Researcher: The target is the MaoC/PaaZ C-terminal domain-containing protein from Alicyclobacillus fastidiosus.

Target sequence: MRFHEYAVGTVYVTPTVIVPLEEIIAFAEQYDPQYFHVDEEKAKRGLFGGIVASGMHSVALLNAQWVKMGYFGDDILGGLGIEVSWSRPVYPGDEIYGEFQIAEKTKSPGGNAGVVTVELTGKKSDHKAFCQASMRVLVRV

Starting binder sequence: SYLDEVLQMLSSVKSESVLQQVREIVEDGERNGKNGYVLDGEEKKEVLRKIFDLLDDNDIKVTLSFL

A model of the two together, with the target as the first chain:
Amino acid sequence: MRFHEYAVGTVYVTPTVIVPLEEIIAFAEQYDPQYFHVDEEKAKRGLFGGIVASGMHSVALLNAQWVKMGYFGDDILGGLGIEVSWSRPVYPGDEIYGEFQIAEKTKSPGGNAGVVTVELTGKKSDHKAFCQASMRVLVRV
Amino acid sequence: SYLDEVLQMLSSVKSESVLQQVREIVEDGERNGKNGYVLDGEEKKEVLRKIFDLLDDNDIKVTLSFL
Repeated sequence: MRFHEYAVGTVYVTPTVIVPLEEIIAFAEQYDPQYFHVDEEKAKRGLFGGIVASGMHSVALLNAQWVKMGYFGDDILGGLGIEVSWSRPVYPGDEIYGEFQIAEKTKSPGGNAGVVTVELTGKKSDHKAFCQASMRVLVRV
Repeated sequence: SYLDEVLQMLSSVKSESVLQQVREIVEDGERNGKNGYVLDGEEKKEVLRKIFDLLDDNDIKVTLSFL
């Protein structure tokens, strides 16, 4: 969809995903090898009581679902920035989904593109939030 | 102690009433634990679930550092 086709306030809801323990460990071994993401025995003795997904991994999973929904499609010109905060751990076997809200639209001075601000709320199956993100994306006019 | 770790995670929380309820949740979990006041991993997950639900019920946001 092009810049003008988005309505501020619209919320898009992703499919639910489940993250297996093996995928949590594999991602974190490459990208975020904190002991509570990769070492089951140490994680059990830690604050979270077991392995938890990297916060970067959980956001990447929801972003992948959003991209697959195809709204921006080939009209995306690039990402301009992301800010993320996490409020709950994600455990292996948790079911998660994303709510992507069109929060702002700002047309570029040149008139050929605009900035769409998308706010992600990552939620668990009980609908409680585990993260919030703000994503600024450049989209064709 | 586990309580000390939990309270350090919640160091941004200013409500003394909520922090007292957090103490009660942890202490109740420890009192009822299978290992004589020592929480195992599954018991910690349940305690944390109750704590995060308490924070939500009081509209309290906590930022967890994952890096």

Modeller: All structures and binding outcomes here are computed from modelled complexes rather than measured.

Researcher: Are the binder mutations E42Y and L48F an upgrade for binding?

Modeller: No, they are a large predicted downgrade, with no reliable bound pose. Both sit in the binder's third helix, where Glu42 grazes target Gly49 and Leu48 packs against target Phe48. A rigid ring may fit worse there than leucine, but either mutation could be responsible.

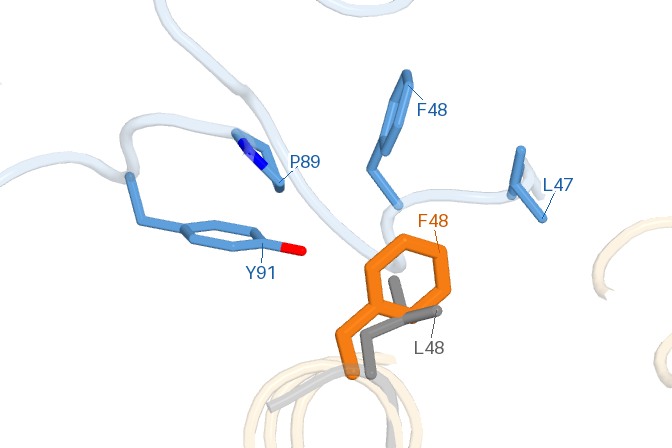
L48F near target Leu47, Phe48, Pro89 and Tyr91, with the old side chain gray, the new one orange and target residues blue. Each close-up shows one of several predicted models, with close polar atoms joined by dashes; only those that persist from model to model count as bonds in the text.

Researcher: Would you expect Y2F, D56G, L64F and F66W to destabilise the complex?

Modeller: Yes, it is likely destabilised. In the binder's first helix, Phe2 still touches target Leu47 but lacks tyrosine's hydroxyl and loses the hydrogen bond to that residue's backbone. Gly56, in the third helix, gives up aspartate's salt bridges to target Arg88 and Lys128. In the binder's tail, Phe64 keeps the backbone hydrogen bond with target Trp86, but of leucine's packing on Trp86, Ser87 and Arg88, only Ser87 remains. Position 66 switches from target Phe48 to Trp86. Any of these could contribute.

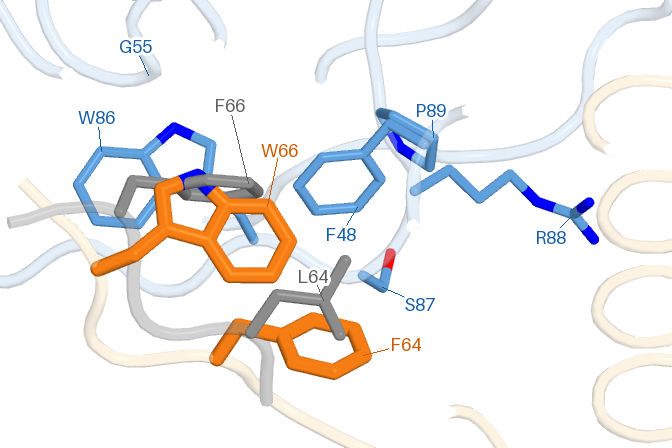
L64F and F66W near target Phe48, Trp86, Ser87 and Arg88.

Researcher: Would Y2W with E42D loosen the binder's hold?

Modeller: No, the predicted hold is about the same, so neither is kept. Tryptophan, like tyrosine, offers a ring and a hydrogen-bond donor, and it preserves both the packing and the bond to target Leu47. The shorter Asp42 still only brushes target Gly49.

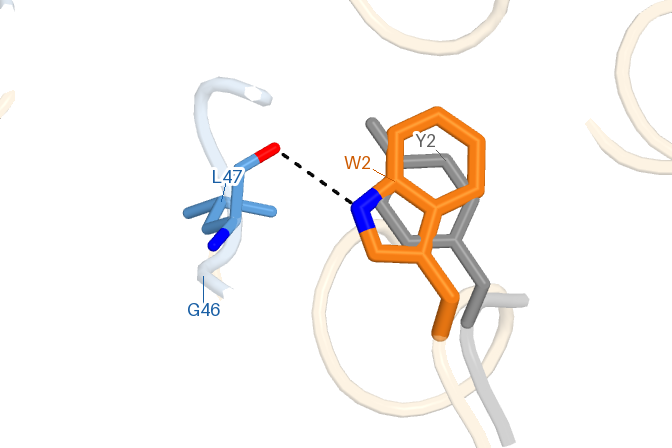
Y2W beside target Gly46 and Leu47.

Researcher: Would E5N and F66M hurt the binder's grip?

Modeller: No, binding is expected to hold steady, and the start remains the running best. Binder position 5, in the first helix, skims target Leu47 either way. Met66 trades phenylalanine's packing on target Phe48 for slight contact with Phe36, while binder Lys44 gains a hydrogen bond to the backbone of the target's own Lys44. The ring at 66 seems dispensable.

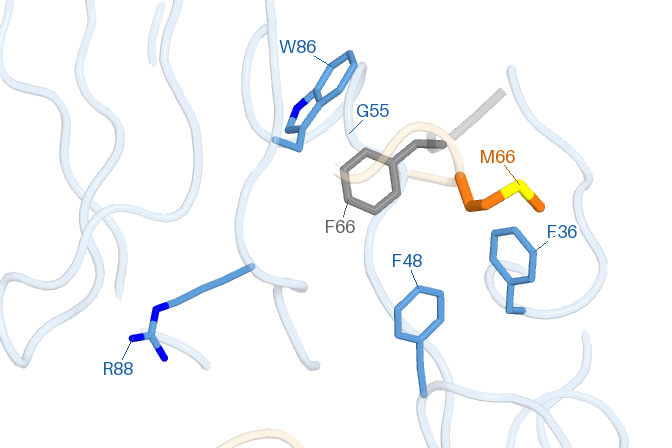
F66M near target Phe36, Phe48 and Trp86.

Researcher: Do Y2D and L67K improve on the running best?

Modeller: No, predicted binding falls sharply, and no pose is dependable. Asp2 removes the ring that lies on target Leu47. Lys67 puts a charge at the binder's tip, where leucine lightly touches target Asp32 and Met56. Losing hydrophobic surface at either end could explain it.

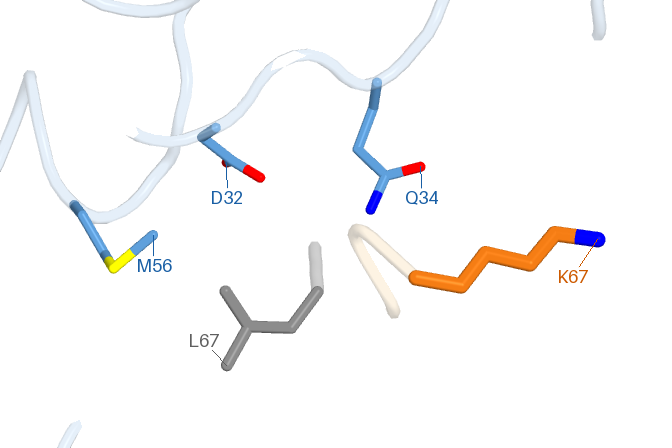
L67K near target Asp32, Gln34 and Met56.

Researcher: Would Y2L and F52Y make the complex less stable?

Modeller: Yes, probably far less stable, with no convincing pose. Leu2 is hydrophobic, but its side chain cannot hydrogen-bond to target Leu47. Binder Phe52, in the third helix, packs on target Arg88 and Pro89 and bonds to Arg88 through its backbone. An added hydroxyl might be awkward there, though the two effects can't be separated.

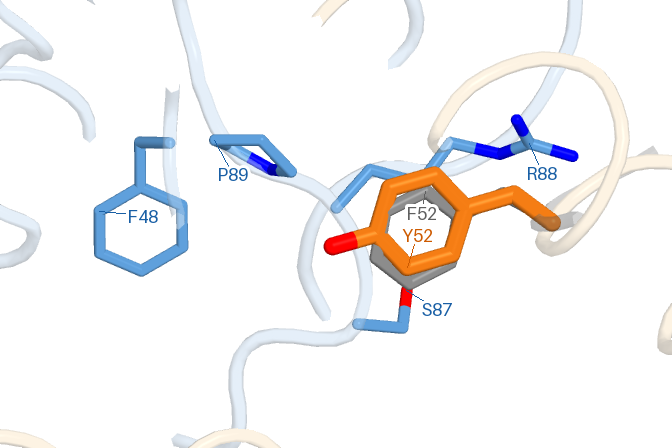
F52Y near target Phe48, Arg88 and Pro89.

Researcher: Would you expect F52W, D53Y, F66Y and L67M to loosen the hold?

Modeller: No, the modelled hold is essentially unchanged, and none is carried forward. Trp52 still packs on target Arg88 and Pro89 but loses the backbone bond. Its helix neighbour Tyr53 gives up aspartate's salt bridges to target Arg88 and Lys128. Meanwhile Tyr66 packs on target Leu47 as well as Phe48, and Met67 reaches Trp86. The added tail packing may offset the lost polar contacts.

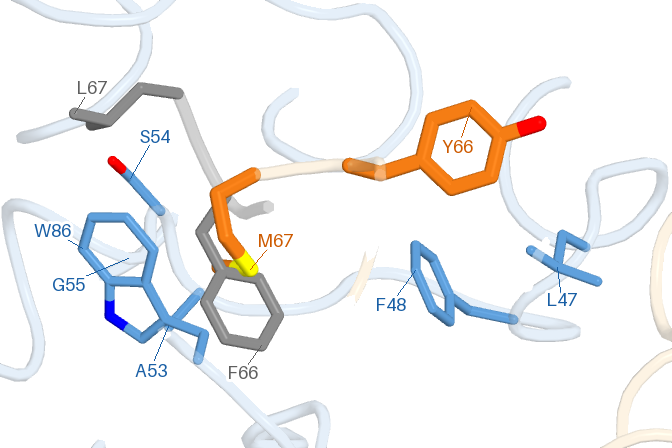
L67M and F66Y near target Leu47, Phe48 and Trp86, with the old binder laid onto the new pose.

Researcher: Would Y2L, K45Y, T63V and L67Q hurt the grip?

Modeller: Yes, they are predicted to weaken it greatly, leaving no trustworthy pose. Binder Lys45, in the third helix, normally rests on target Tyr91, and Thr63 in the tail grazes target Ser85 and Trp86. Gln67 makes the tip polar. No single cause is isolated, but every variant so far without a hydrogen-bonding ring at binder position 2 fares worse.

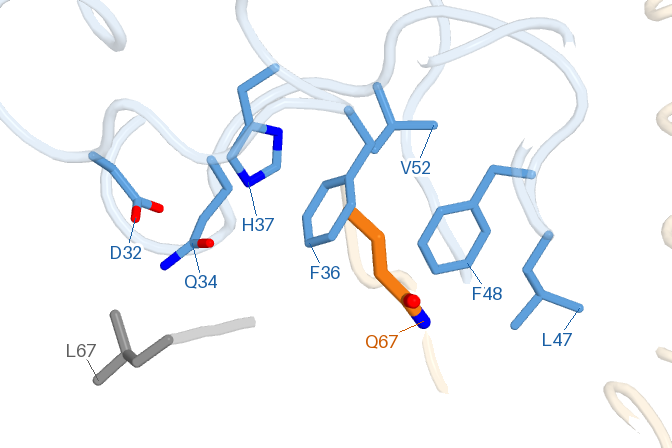
L67Q near target Asp32, Phe36 and Phe48, with the variant laid onto the earlier design's pose.

Researcher: Is Y2W with F66E an upgrade over the running best?

Modeller: Yes, it's a predicted upgrade and becomes the running best. Trp2 preserves both interactions with target Leu47. Glu66 leaves target Phe48 and lightly touches Phe36 and His37. Y2W made little difference alongside E42D, which hints at F66E or the pairing, but such faint contacts don't explain the gain.

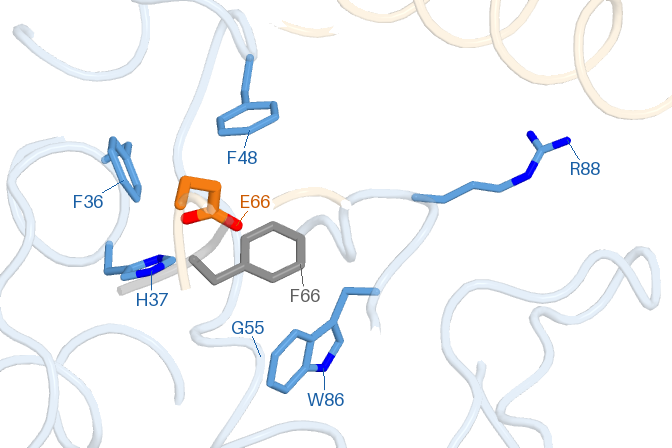
F66E near target Phe36, His37 and Phe48.

Researcher: Would K61R and V62I destabilise this new complex?

Modeller: No, stability likely stays about the same, so neither is kept. Both lie in the binder's tail. Lys61 has no lasting target contact, and the longer arginine just reaches target Ser87, Ala129 and Gln132. Ile62, like valine, only skims target Trp86 and Ser87.

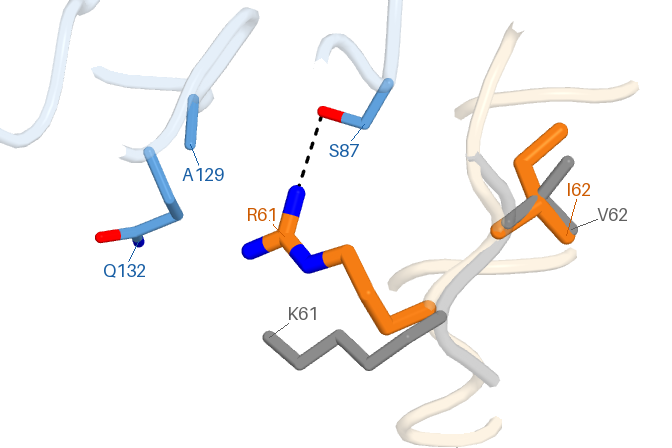
K61R and V62I near target Ser87, Ala129 and Gln132.

Researcher: Would E16Q with V62I loosen the hold?

Modeller: No, the computed hold hardly changes, and the running best stays. Binder position 16, in the second helix, makes no steady target contact with or without its charge. Isoleucine's extra carbon at 62 again adds no firm packing.

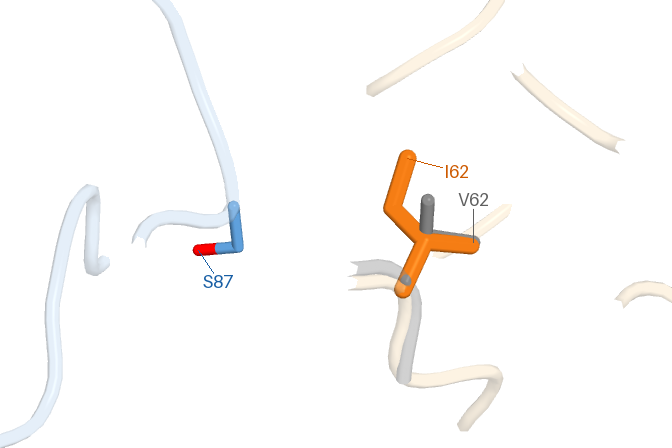
V62I beside target Ser87.

Researcher: Would Y37G, K61R, V62I and L67I hurt the grip?

Modeller: No, they are predicted to improve it, and all four enter the running best. Arg61 now hydrogen-bonds to target Ser85 and packs on Gln132, while Ile62 stays marginal. Leu67 already packs on target Trp86 in the preceding running best, and isoleucine keeps that contact. Binder loop position 37 stays clear of the target.

Elsewhere, binder Asp56 gains a salt bridge to target Lys128, while binder Phe52 loses its backbone bond to target Arg88 and binder Asp53 its salt bridge to the same residue. Since K61R and V62I did little as a pair, the gain probably needs Y37G, L67I or both.

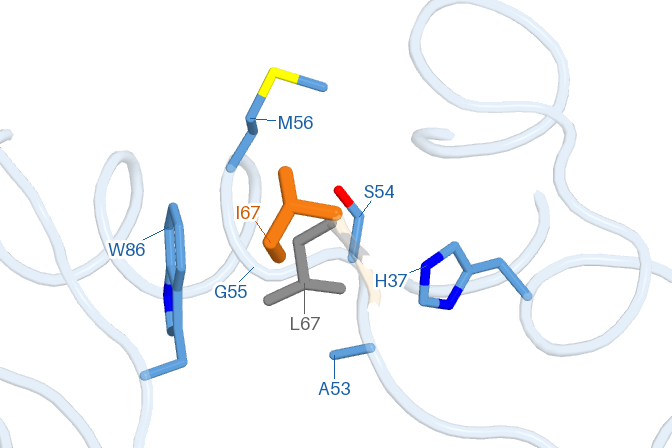
L67I near target Gly55, Met56 and Trp86.

Researcher: Are K45R and I67F an upgrade for binding?

Modeller: No, they are a predicted downgrade. Arg45 keeps the packing on target Tyr91 and adds a salt bridge to target Asp94. Phe67 still lies against target Trp86, and binder Phe52 and Asp53 recover their bonds to target Arg88. The contacts don't account for this result, so added bonds alone are an unreliable guide.

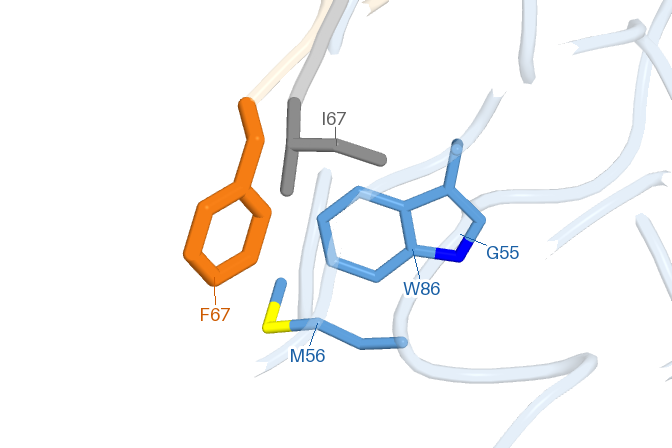
I67F near target Gly55, Met56 and Trp86.

Researcher: Would you expect L48K and R61I to destabilise the complex?

Modeller: Yes, likely severely, as no credible pose emerges. Lys48 brings a charge to where leucine packs on target Phe48, and Ile61 cannot make arginine's hydrogen bond to target Ser85. Both replacements for binder Leu48 appear in much poorer variants, suggesting a need for a modest aliphatic side chain, though neither comes alone.

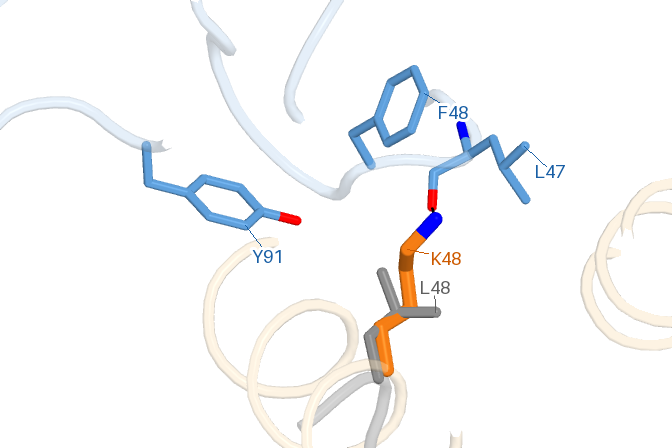
L48K near target Leu47, Phe48 and Tyr91.

Researcher: Would K45L, F52S, T63V and L64K loosen the hold?

Modeller: Yes, the predicted hold is much looser, with no well-defined pose. Ser52 removes the ring covering target Arg88 and Pro89. Lys64 replaces the leucine nestled against target Trp86, Ser87 and Arg88, placing a positive charge near that arginine. These are plausible causes, but Leu45 also changes the side chain facing target Tyr91, and Val63 removes a hydroxyl near target Ser85.

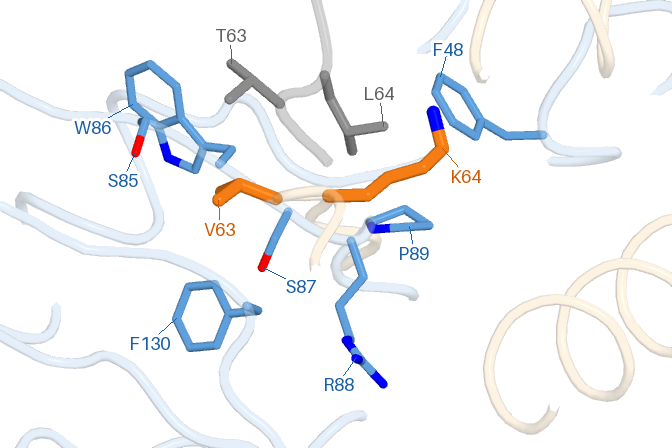
L64K and T63V near target Ser85, Trp86, Ser87 and Arg88, with the variant laid onto the earlier design's pose.

Researcher: Would V22A and E66G hurt the grip?

Modeller: No, the expected grip improves, and this becomes the running best. Binder position 22, in the second helix, has no steady target contact before or after. Glu66 has come to pack on target Phe36, which glycine only grazes, and binder Arg61 gains packing on target Ser87. Glycine's flexibility may help the tail settle, but that is an inference, and V22A could contribute.

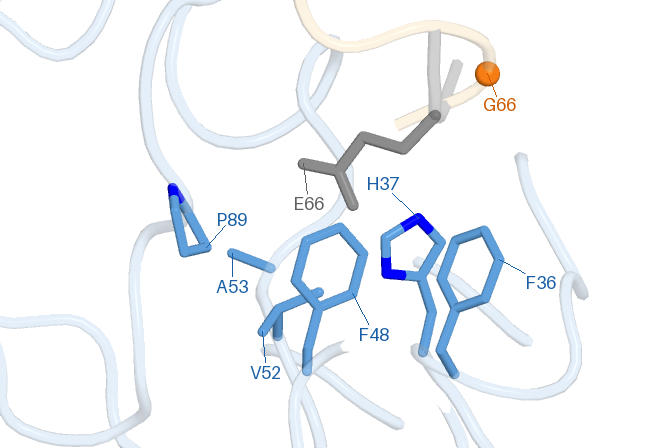
E66G near target Phe36, His37 and Phe48.

Researcher: Are Q8R, K14Q, D28E and G36P an upgrade over the running best?

Modeller: No, they are a predicted sideways move and aren't kept. Binder positions 8 and 28 lie in the first and second helices, and 14 and 36 in loops. None contacts the target consistently before or after, which fits the outcome. Binder Trp2 picks up packing on target Leu47 without evident benefit.

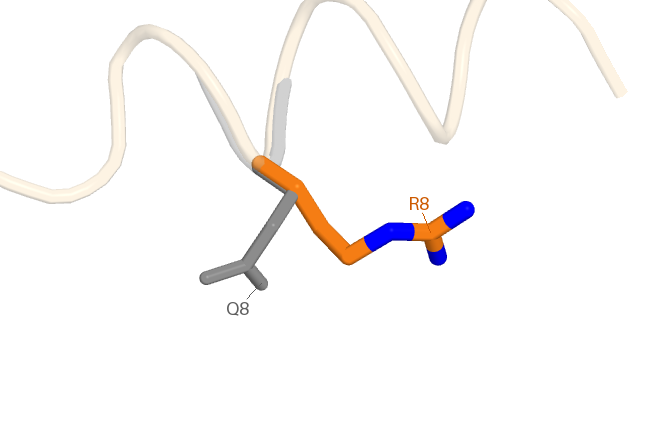
Q8R, with no target residue close enough to be drawn.

Researcher: Which design comes out best overall?

Modeller: The one carrying Y2W, V22A, Y37G, K61R, V62I, E66G and L67I. Its predicted binding is far better than the start's, and its interface is modelled with confidence.

Final sequence: SWLDEVLQMLSSVKSESVLQQAREIVEDGERNGKNGGVLDGEEKKEVLRKIFDLLDDNDIRITLSGI

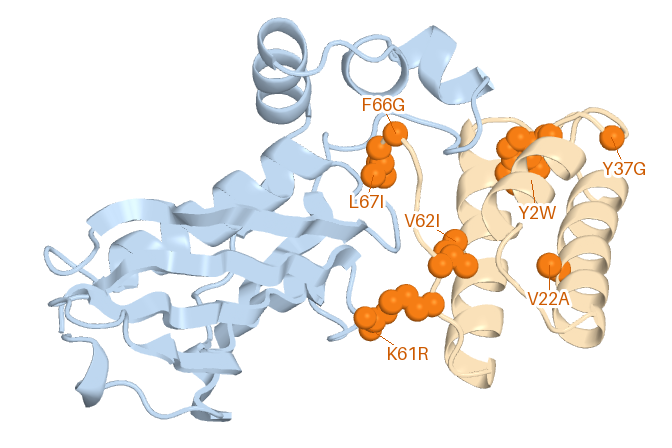
The whole final complex, with the target pale blue, the binder pale orange and side chains that differ from the start as orange spheres.

Researcher: What does this target want from a binder?

Modeller: Around the target's Leu47 loop, the predictions favor a hydrogen-bonding ring, tryptophan or tyrosine, at binder position 2, with Met9 packing on Leu47. From the third helix, binder Lys44 bonds to the backbone of target Lys44, Arg45 and Gly46, Lys45 rests on target Tyr91, and Leu48 meets target Phe48. An aromatic side chain at 52 covers target Arg88 and Pro89. Binder Asp56 pairs with target Arg88 and Lys128, and Asp53, which seems more replaceable, with Lys128.

In the tail, they favor Leu64, which bonds backbone to backbone with target Trp86 and packs from there through Pro89. Binder Arg61 lies against target Ser87 and Gln132, and position 66 needs no large side chain. An aliphatic residue suits 67, where isoleucine packs on target Phe48, Trp86 and Pro89 and forms a backbone bond with Gly55.

The predictions disfavor losing the ring or donor at binder position 2, shrinking 52, removing the acid at 56, and putting lysine or phenylalanine at 48, 64 or 67. Every trial combines mutations, so each of these preferences is an inference.